# Designing a minibinder for a DUF2141 domain-containing protein

The target is a DUF2141 domain-containing protein from Alphaproteobacteria.

Target sequence: MRSILFCAALFACTMSLANAQTAGRPASGKLSVSVSGMRSDSGVVRCGLYASADGFRQPGREQSGVTAKPNGGQATCVFSGLAAGTYAIAVFHAEQNETQIEYGMFGKPKQGFGFSRNPATTFGPPSFEAASFSYSGGNETVRVTLHY

Starting binder: SEAIRLFVEMLREAYERYAGEFSEEDLEFLRDFMRDLEEDPRIQRAFERMLAEGPDHSPEEQIRAAKETFKNDPEAFIKMAKRTYRELKLMA

The predicted pose of the binder on its target:
């Protein structure tokens, strides 16, 4: 009955718990989405968070959605409780408080829209890969510029 | 222009790579589009204007983004090309 045996047992248990608790745990930080380029302060900005290419840019397929009020052509969407990982953000300006992005005759959005990493959208919407970024779980800010 | 050459090259690569997957109508469309981009000054000017409307990205970056988005997806590629040609004709 020596202190060394007791310490060794605690050390092995501690290593086991650390490994189990690290996997899959949500981070405590906040991911802020700084949105600019709005043509008006009317309505709201809607930000959708996506964790994979599956369902990317599709209504109702986002992992999380938040809104922000425009003020002076700026808005900030905040995502909390988000685990470290790879994500993409899609944003649209609902000037009439629309709940979904609406498309014109040629498949182009009627609202101002943008994506994380500001990929070119001249020939169509971006892939998840082109819009995706790594989130560490800390307090981070990504910038999205809207285009009309 | 260099942007037109790059875009035509992208169309030609898709034409050659996916010839067996495209319908004969789609193949004829791609040939017509490439011809107009190479030969019709009104379509050429419309294409340059379309690229100028994306001021945050160079023409080359805009075409590179299209190549990345539609790589290995011939169905999405042909839809993009048809939409683009339709818009260019309206702008012309």
């Amino acid at each position: 009955m020596r202190s060394i045996l007791f310490c060794a047992a605690l050390f092995a248990c501690t290593m086991s718990l650390a490994n189990a608790q690290t996997a899959g745990r949500p981070a405590s930080g906040k991911l802020s989405v700084s949105v600019s380029g709005m043509r008006s302060d009317s309505g709201v900005v809607r930000c959708g968070l996506y964790a994979s290419a599956d369902g990317f840019r599709q209504p109702g397929r986002e992992q999380s959605g938040v809104t922000a009020k425009p003020n002076g052509g700026q808005a900030t969407c905040v995502f909390s409780g988000l685990a470290a990982g790879t994500y993409a953000i899609a944003v649209f300006h609902a000037e009439q408080n629309e709940t979904q992005i609406e498309y014109g005759m040629f498949g182009k959005p009627k609202q101002g829209f943008g994506f994380s990493r500001n990929p070119a959208t001249t020939f169509g919407p971006p892939s998840f890969e082109a819009a995706s970024f790594s989130y560490s779980g800390g307090n981070e800010t990504v910038r999205v510029t809207l285009h009309y | 222009s260099e942007a037109i050459r790059l875009f035509v090259e992208m169309l030609r690569e898709a034409y050659e790579r996916y010839a067996g997957e495209f319908s004969e109508e789609d193949l004829e469309f791609l040939r017509d589009f490439m011809r107009d981009l190479e030969e019709d000054p009104r379509i050429q000017r419309a294409f340059e204007r379309m690229l100028a409307e994306g001021p945050d990205h160079s023409p080359e970056e805009q075409i590179r983004a299209a190549k990345e988005t539609f790589k290995n997806d011939p169905e999405a590629f042909i839809k993009m090309a048809k939409r683009t040609y339709r818009e260019l004709k309206l702008m012309a």

All structures, and all verdicts on whether a change strengthens, weakens or maintains binding, come from computation rather than measurement.

## G54→Y

Binder loop residue G54 has no lasting contact with the target. What does tyrosine do here? The modelled interface improves. Y54 lies against target T121, T122 and H147, probably covering surface that glycine cannot reach. This variant becomes the reference, the best design so far and the basis for further replacements.

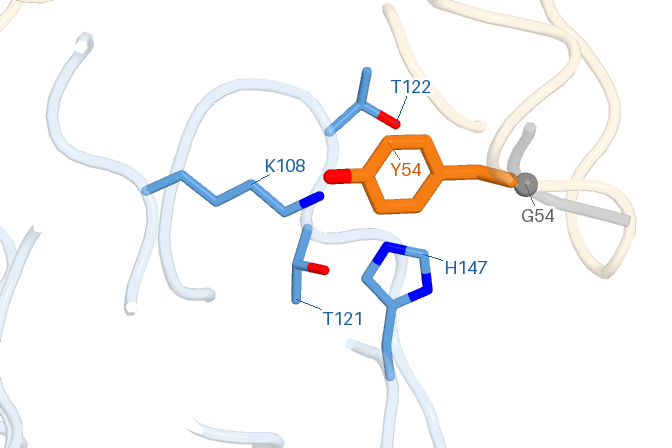
G54→Y, with the old residue gray, the new one orange and target K108, T121, T122 and H147 blue. The close-ups each come from a single predicted structure, whose polar contacts are dashed; the text counts only contacts that most of the models share.

## R83→M

In binder helix 5, R83 touches target F106 and hydrogen-bonds to the backbones of F106 and F123. How does methionine compare? Predicted affinity decreases. M83 rests against target F106 and G107, but its side chain cannot donate hydrogen bonds, which likely explains the loss.

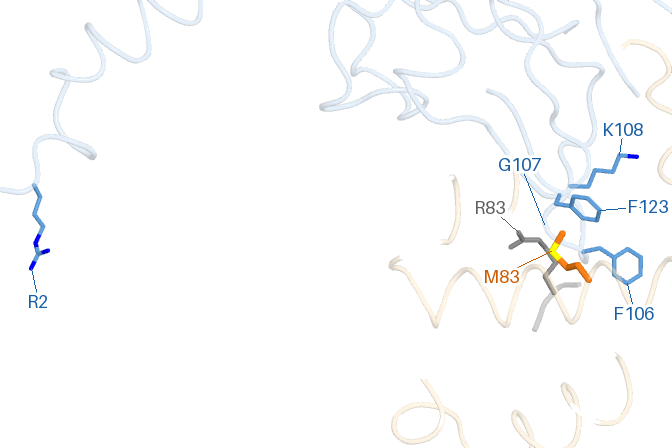
R83→M beside target F106, G107, K108 and F123.

## R83→E

What if the same backbone-binding arginine becomes glutamate? The modelled interface deteriorates sharply. E83 still touches target F106, while binder M50 gains contact with target F123 and binder T69 bonds to the target's P125 backbone. These gains apparently cannot offset placing a carboxylate near carbonyl oxygens that need a donor.

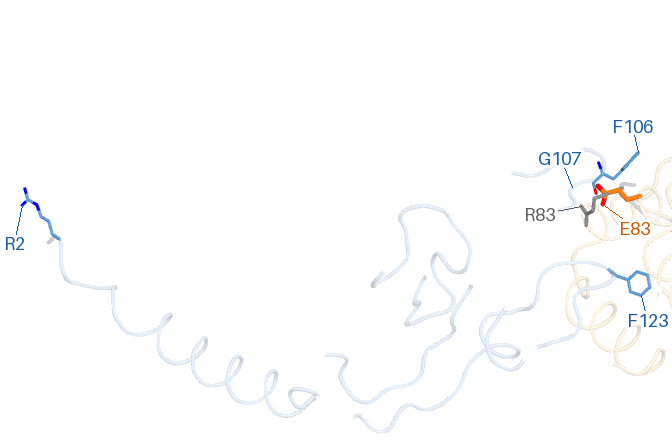
R83→E beside target F106, G107 and F123.

## E61→R

E61, in binder helix 4, only grazes target A120. What follows from reversing its charge? The replacement is expected to reduce affinity greatly. R61 makes no persistent target contact, and the contacts do not explain the drop.

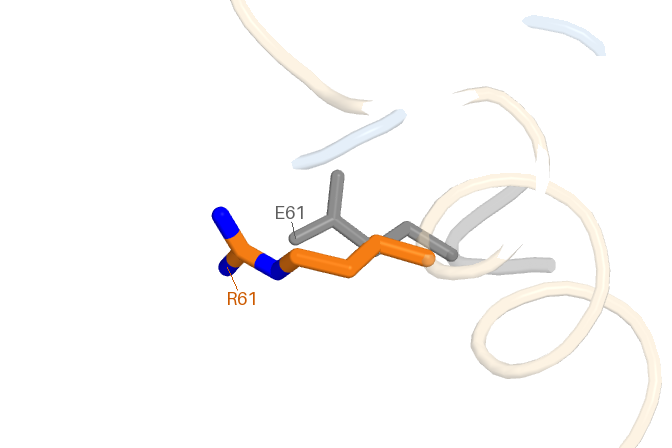
E61→R, with no target residue near enough to be drawn.

## F7→E

F7, in binder helix 1, sits against target F123. How does an acidic side chain fare? Predicted affinity stays about the same, and the reference keeps F7. E7 hardly reaches F123, and binder H57 loses contact with target P119, suggesting that neither original contact is essential.

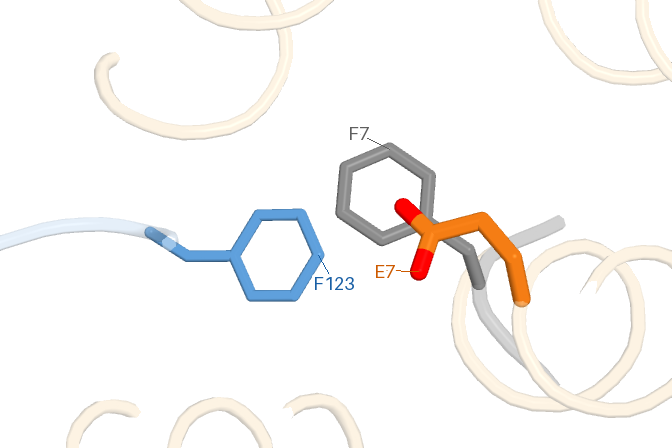
F7→E beside target F123.

## L51→M/R86→Q

Binder L51, in helix 3, touches target F123, while binder R86, in helix 5, touches target F106. What happens with methionine and glutamine, respectively? The pair is predicted to impair binding. M51 still meets F123, but Q86 only brushes F106. Thinner coverage of F106 or methionine's flexibility could be responsible, but neither replacement is tested alone.

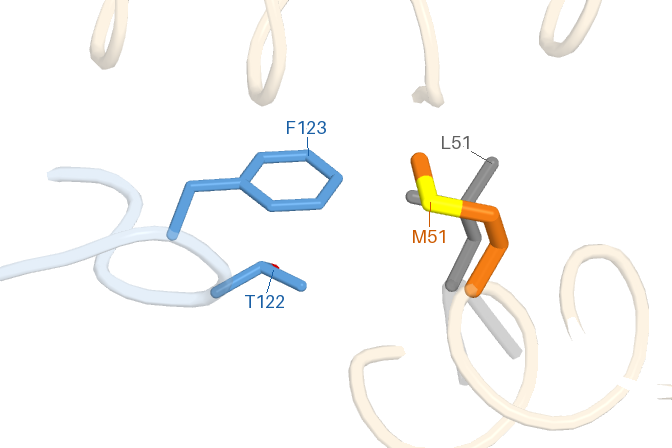
L51→M beside target T122 and F123.

## M80→Q

M80, in binder helix 5, also lies against target F123. What does a polar residue of similar size do? Predicted affinity decreases steeply. Q80 touches target F123 and G124, and binder Q62 gains contacts, but binder R83 loses its hydrogen bond to the F123 backbone. That loss, together with an amide beside a nonpolar ring, may account for the result.

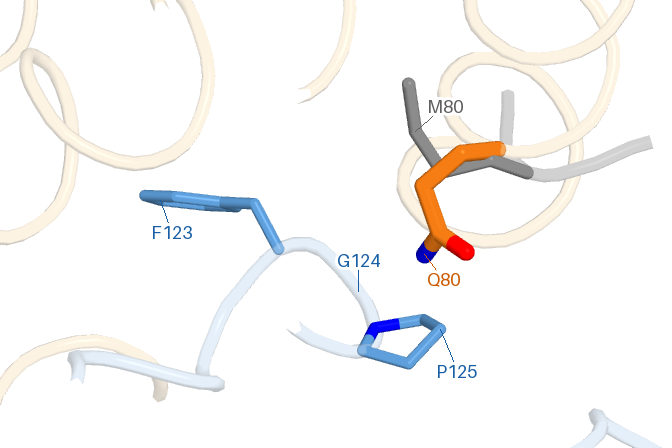
M80→Q beside target F123, G124 and P125.

## M50→F/Y54→G

Binder M50, in helix 3, skims target T122 and F123, while binder Y54 covers target T121, T122 and H147. What comes of adding a ring at 50 and removing the one at 54? The modelled interface deteriorates. F50 settles against T122 and F123, but G54 loses the tyrosine's contacts. The new packing seemingly fails to compensate, though the effect of F50 alone is unknown.

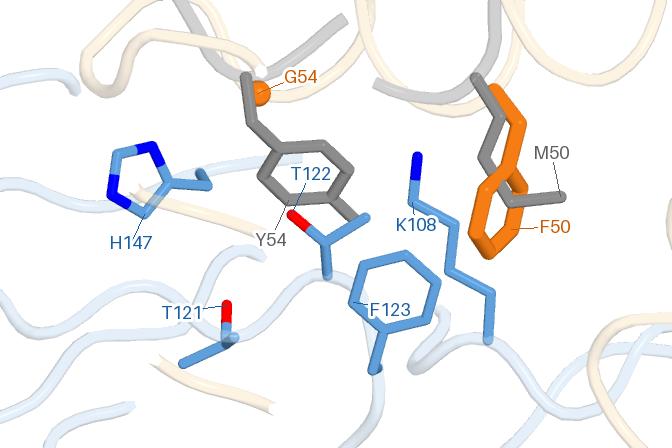
M50→F/Y54→G beside target T121, T122, F123 and H147.

## Q62→R

Q62, in binder helix 4, both touches and hydrogen-bonds to target T122. How does arginine fare in its place? It is predicted to impair binding severely. The binder cannot be placed reliably, so its new contacts are unknown. A longer, charged side chain may not fit where glutamine does.

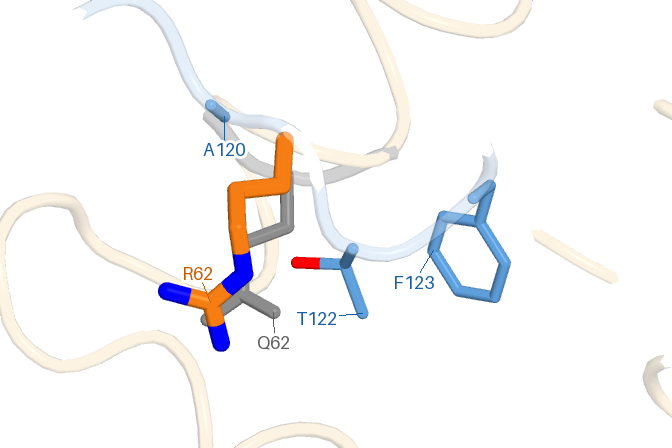
Q62→R, laid onto the reference pose, with target A120, T122 and F123.

## L51→P/M80→H

Binder L51 and M80 both contact target F123. What if they become proline and histidine? Predicted affinity decreases. The binder docks differently, with P51 making no stable contact and H80 touching target Y103, G104 and M105 and bonding to the backbones of the last two. Proline may distort helix 3, and histidine may be too polar for F123, but their effects cannot be separated.

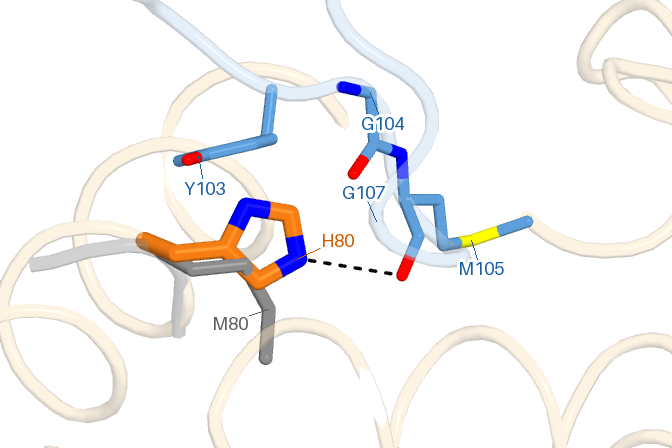
M80→H, with the old binder laid onto the new pose, near target Y103, G104, M105 and G107.

## R83→Y

Binder R83 links the backbones of target F106 and F123. What does an aromatic ring with a hydroxyl do instead? Tyrosine is expected to reduce affinity. Y83 touches F106 but makes neither hydrogen bond. Binder Q62 gains contacts, while binder L90 leaves F106. Methionine, glutamate and tyrosine all forfeit the same bonds, suggesting that arginine's reach and multiple donors matter.

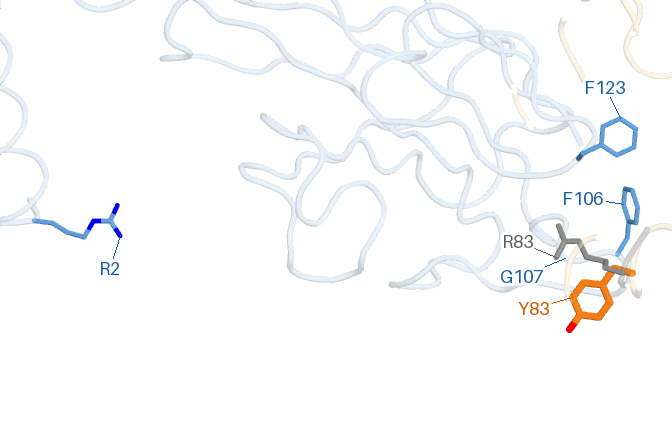
R83→Y beside target F106, G107 and F123.

## Y54→W

Binder Y54 rests on target T121, T122 and H147. How does a larger ring system compare? The modelled interface deteriorates. W54 keeps those partners and adds target F113, and binder D56 now meets target H147. The contacts leave this decline unexplained.

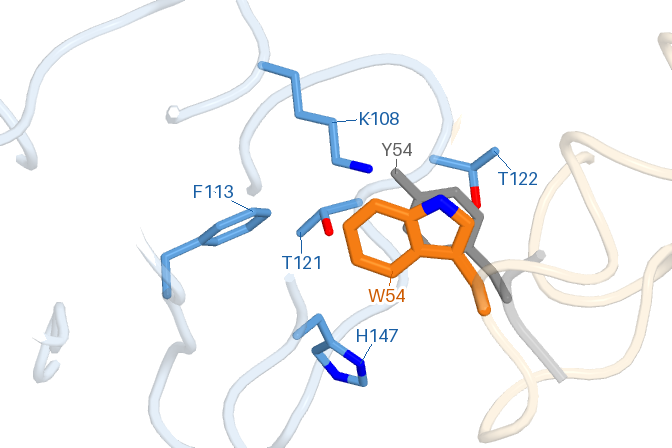
Y54→W beside target F113, T121, T122 and H147.

## Q62→M/T69→L

In binder helix 4, Q62 hydrogen-bonds to target T122, and T69 lightly touches target P125, P126 and S127. What happens when both become nonpolar? Predicted affinity decreases greatly, and no trustworthy arrangement of the complex emerges. Losing glutamine's hydrogen bond is a plausible cause, consistent with Q62→R, although L69 may contribute.

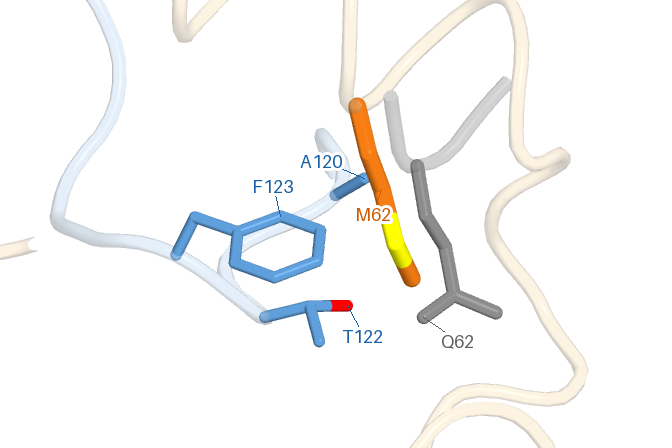
Q62→M, laid onto the reference pose, with target A120, T122 and F123.

## A65→I

A65, in binder helix 4, just reaches target A120. What does extra bulk do? Isoleucine is predicted to impair binding. I65 contacts A120 more fully, and binder Y54 gains a hydrogen bond to target T121, but binder Q62 shifts its packing from target T122 to A120. The branched side chain may crowd the glutamine.

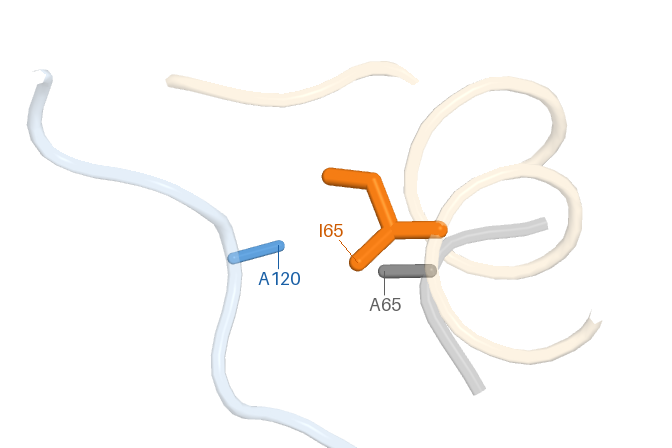
A65→I beside target A120.

## E68→A

E68, in binder helix 4, has no regular partner on the target. What is the effect of trimming it to alanine? Predicted affinity is essentially unchanged, so the reference retains E68. A68 also lacks a partner, suggesting that this position contributes little here.

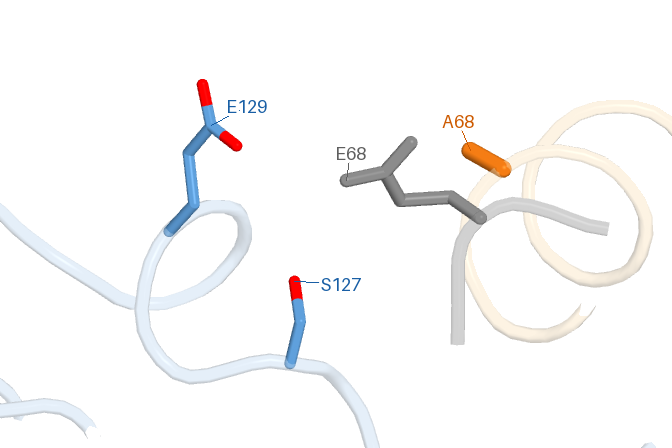
E68→A near target S127 and E129.

## T69→R

Binder T69 only brushes target P125, P126 and S127. How does a long, basic side chain fare? It is expected to enhance affinity, and the variant becomes the reference. R69 hydrogen-bonds to the P125 backbone and lies along P126 and S127. These gains probably outweigh repulsion from nearby target R57.

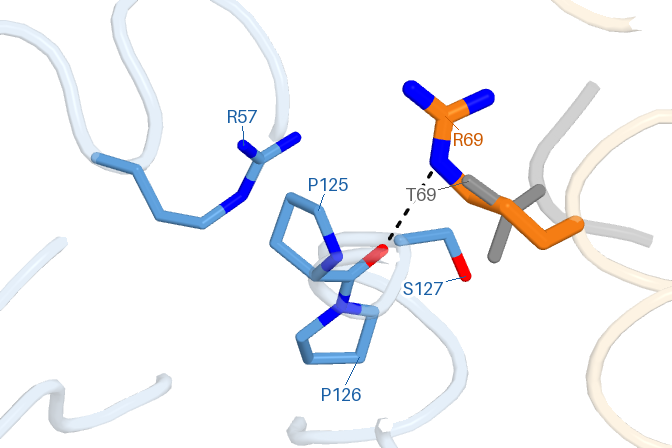
T69→R beside target R57, P125, P126 and S127.

## M50→L/E87→D

Binder M50 now touches target T122, and E87, in binder helix 5, touches target F106. What comes of shortening both? The modelled interface improves, and both replacements are kept. L50 contacts target F106, T122 and F123, while D87 meets target M105 and F106 and hydrogen-bonds to the F106 backbone.

Elsewhere, binder E53 forms a salt bridge with target K108, binder R83 and T84 reach target G107 and F106 respectively, and binder L90 loses F106. Shorter side chains may allow a closer fit, but neither replacement can be credited alone.

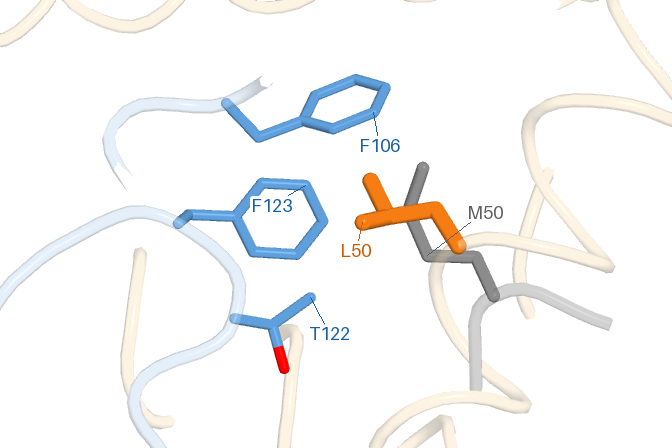
M50→L beside target F106, T122 and F123.

## M50→L/G54→Y/T69→R/E87→D

The best design carries these four replacements, and its predicted affinity is far higher than that of the starting binder. Its interface is modelled with confidence.

Final binder: SEAIRLFVEMLREAYERYAGEFSEEDLEFLRDFMRDLEEDPRIQRAFERLLAEYPDHSPEEQIRAAKERFKNDPEAFIKMAKRTYRDLKLMA

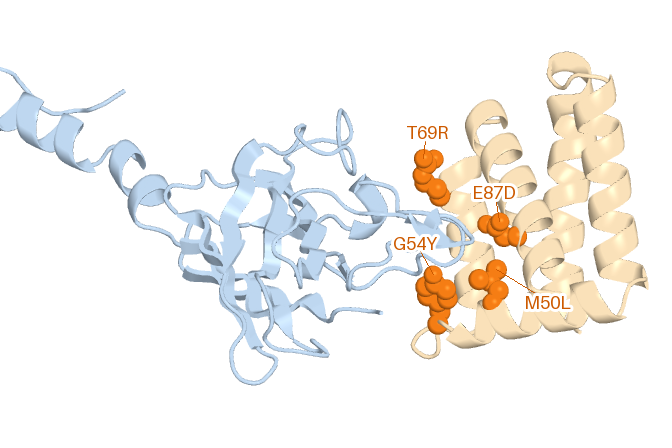
The final complex, with the target pale blue, the binder pale orange and side chains that differ from the start as orange spheres.

## What this target wants from a binder

The predictions favor a largely nonpolar pocket around target F123, lined by binder F47, L50, L51, A66, M80 and T84, with F7 apparently dispensable. Target F106 is a second focus, met by binder L50, R83, T84, D87, L88 and M91. L50 and D87 are supported only as a pair.

Around these rings, the models favor side chains that hydrogen-bond to the target's loops: arginine at binder 83 for the F106 and F123 backbones, arginine at 69 near P125 to S127, and glutamine at 62 for T122. The R69 bond is absent from the final model, although its S127 contact persists. Binder H57 bonds to the backbones of target N118 and A120 but is never varied. At binder 54, tyrosine is preferred to both glycine and tryptophan.

The predictions argue against replacing binder R83 or Q62, a polar residue at 80, isoleucine's bulk at 65 and arginine at 61. Extra contacts alone are a poor guide, since several variants gain them while losing predicted affinity.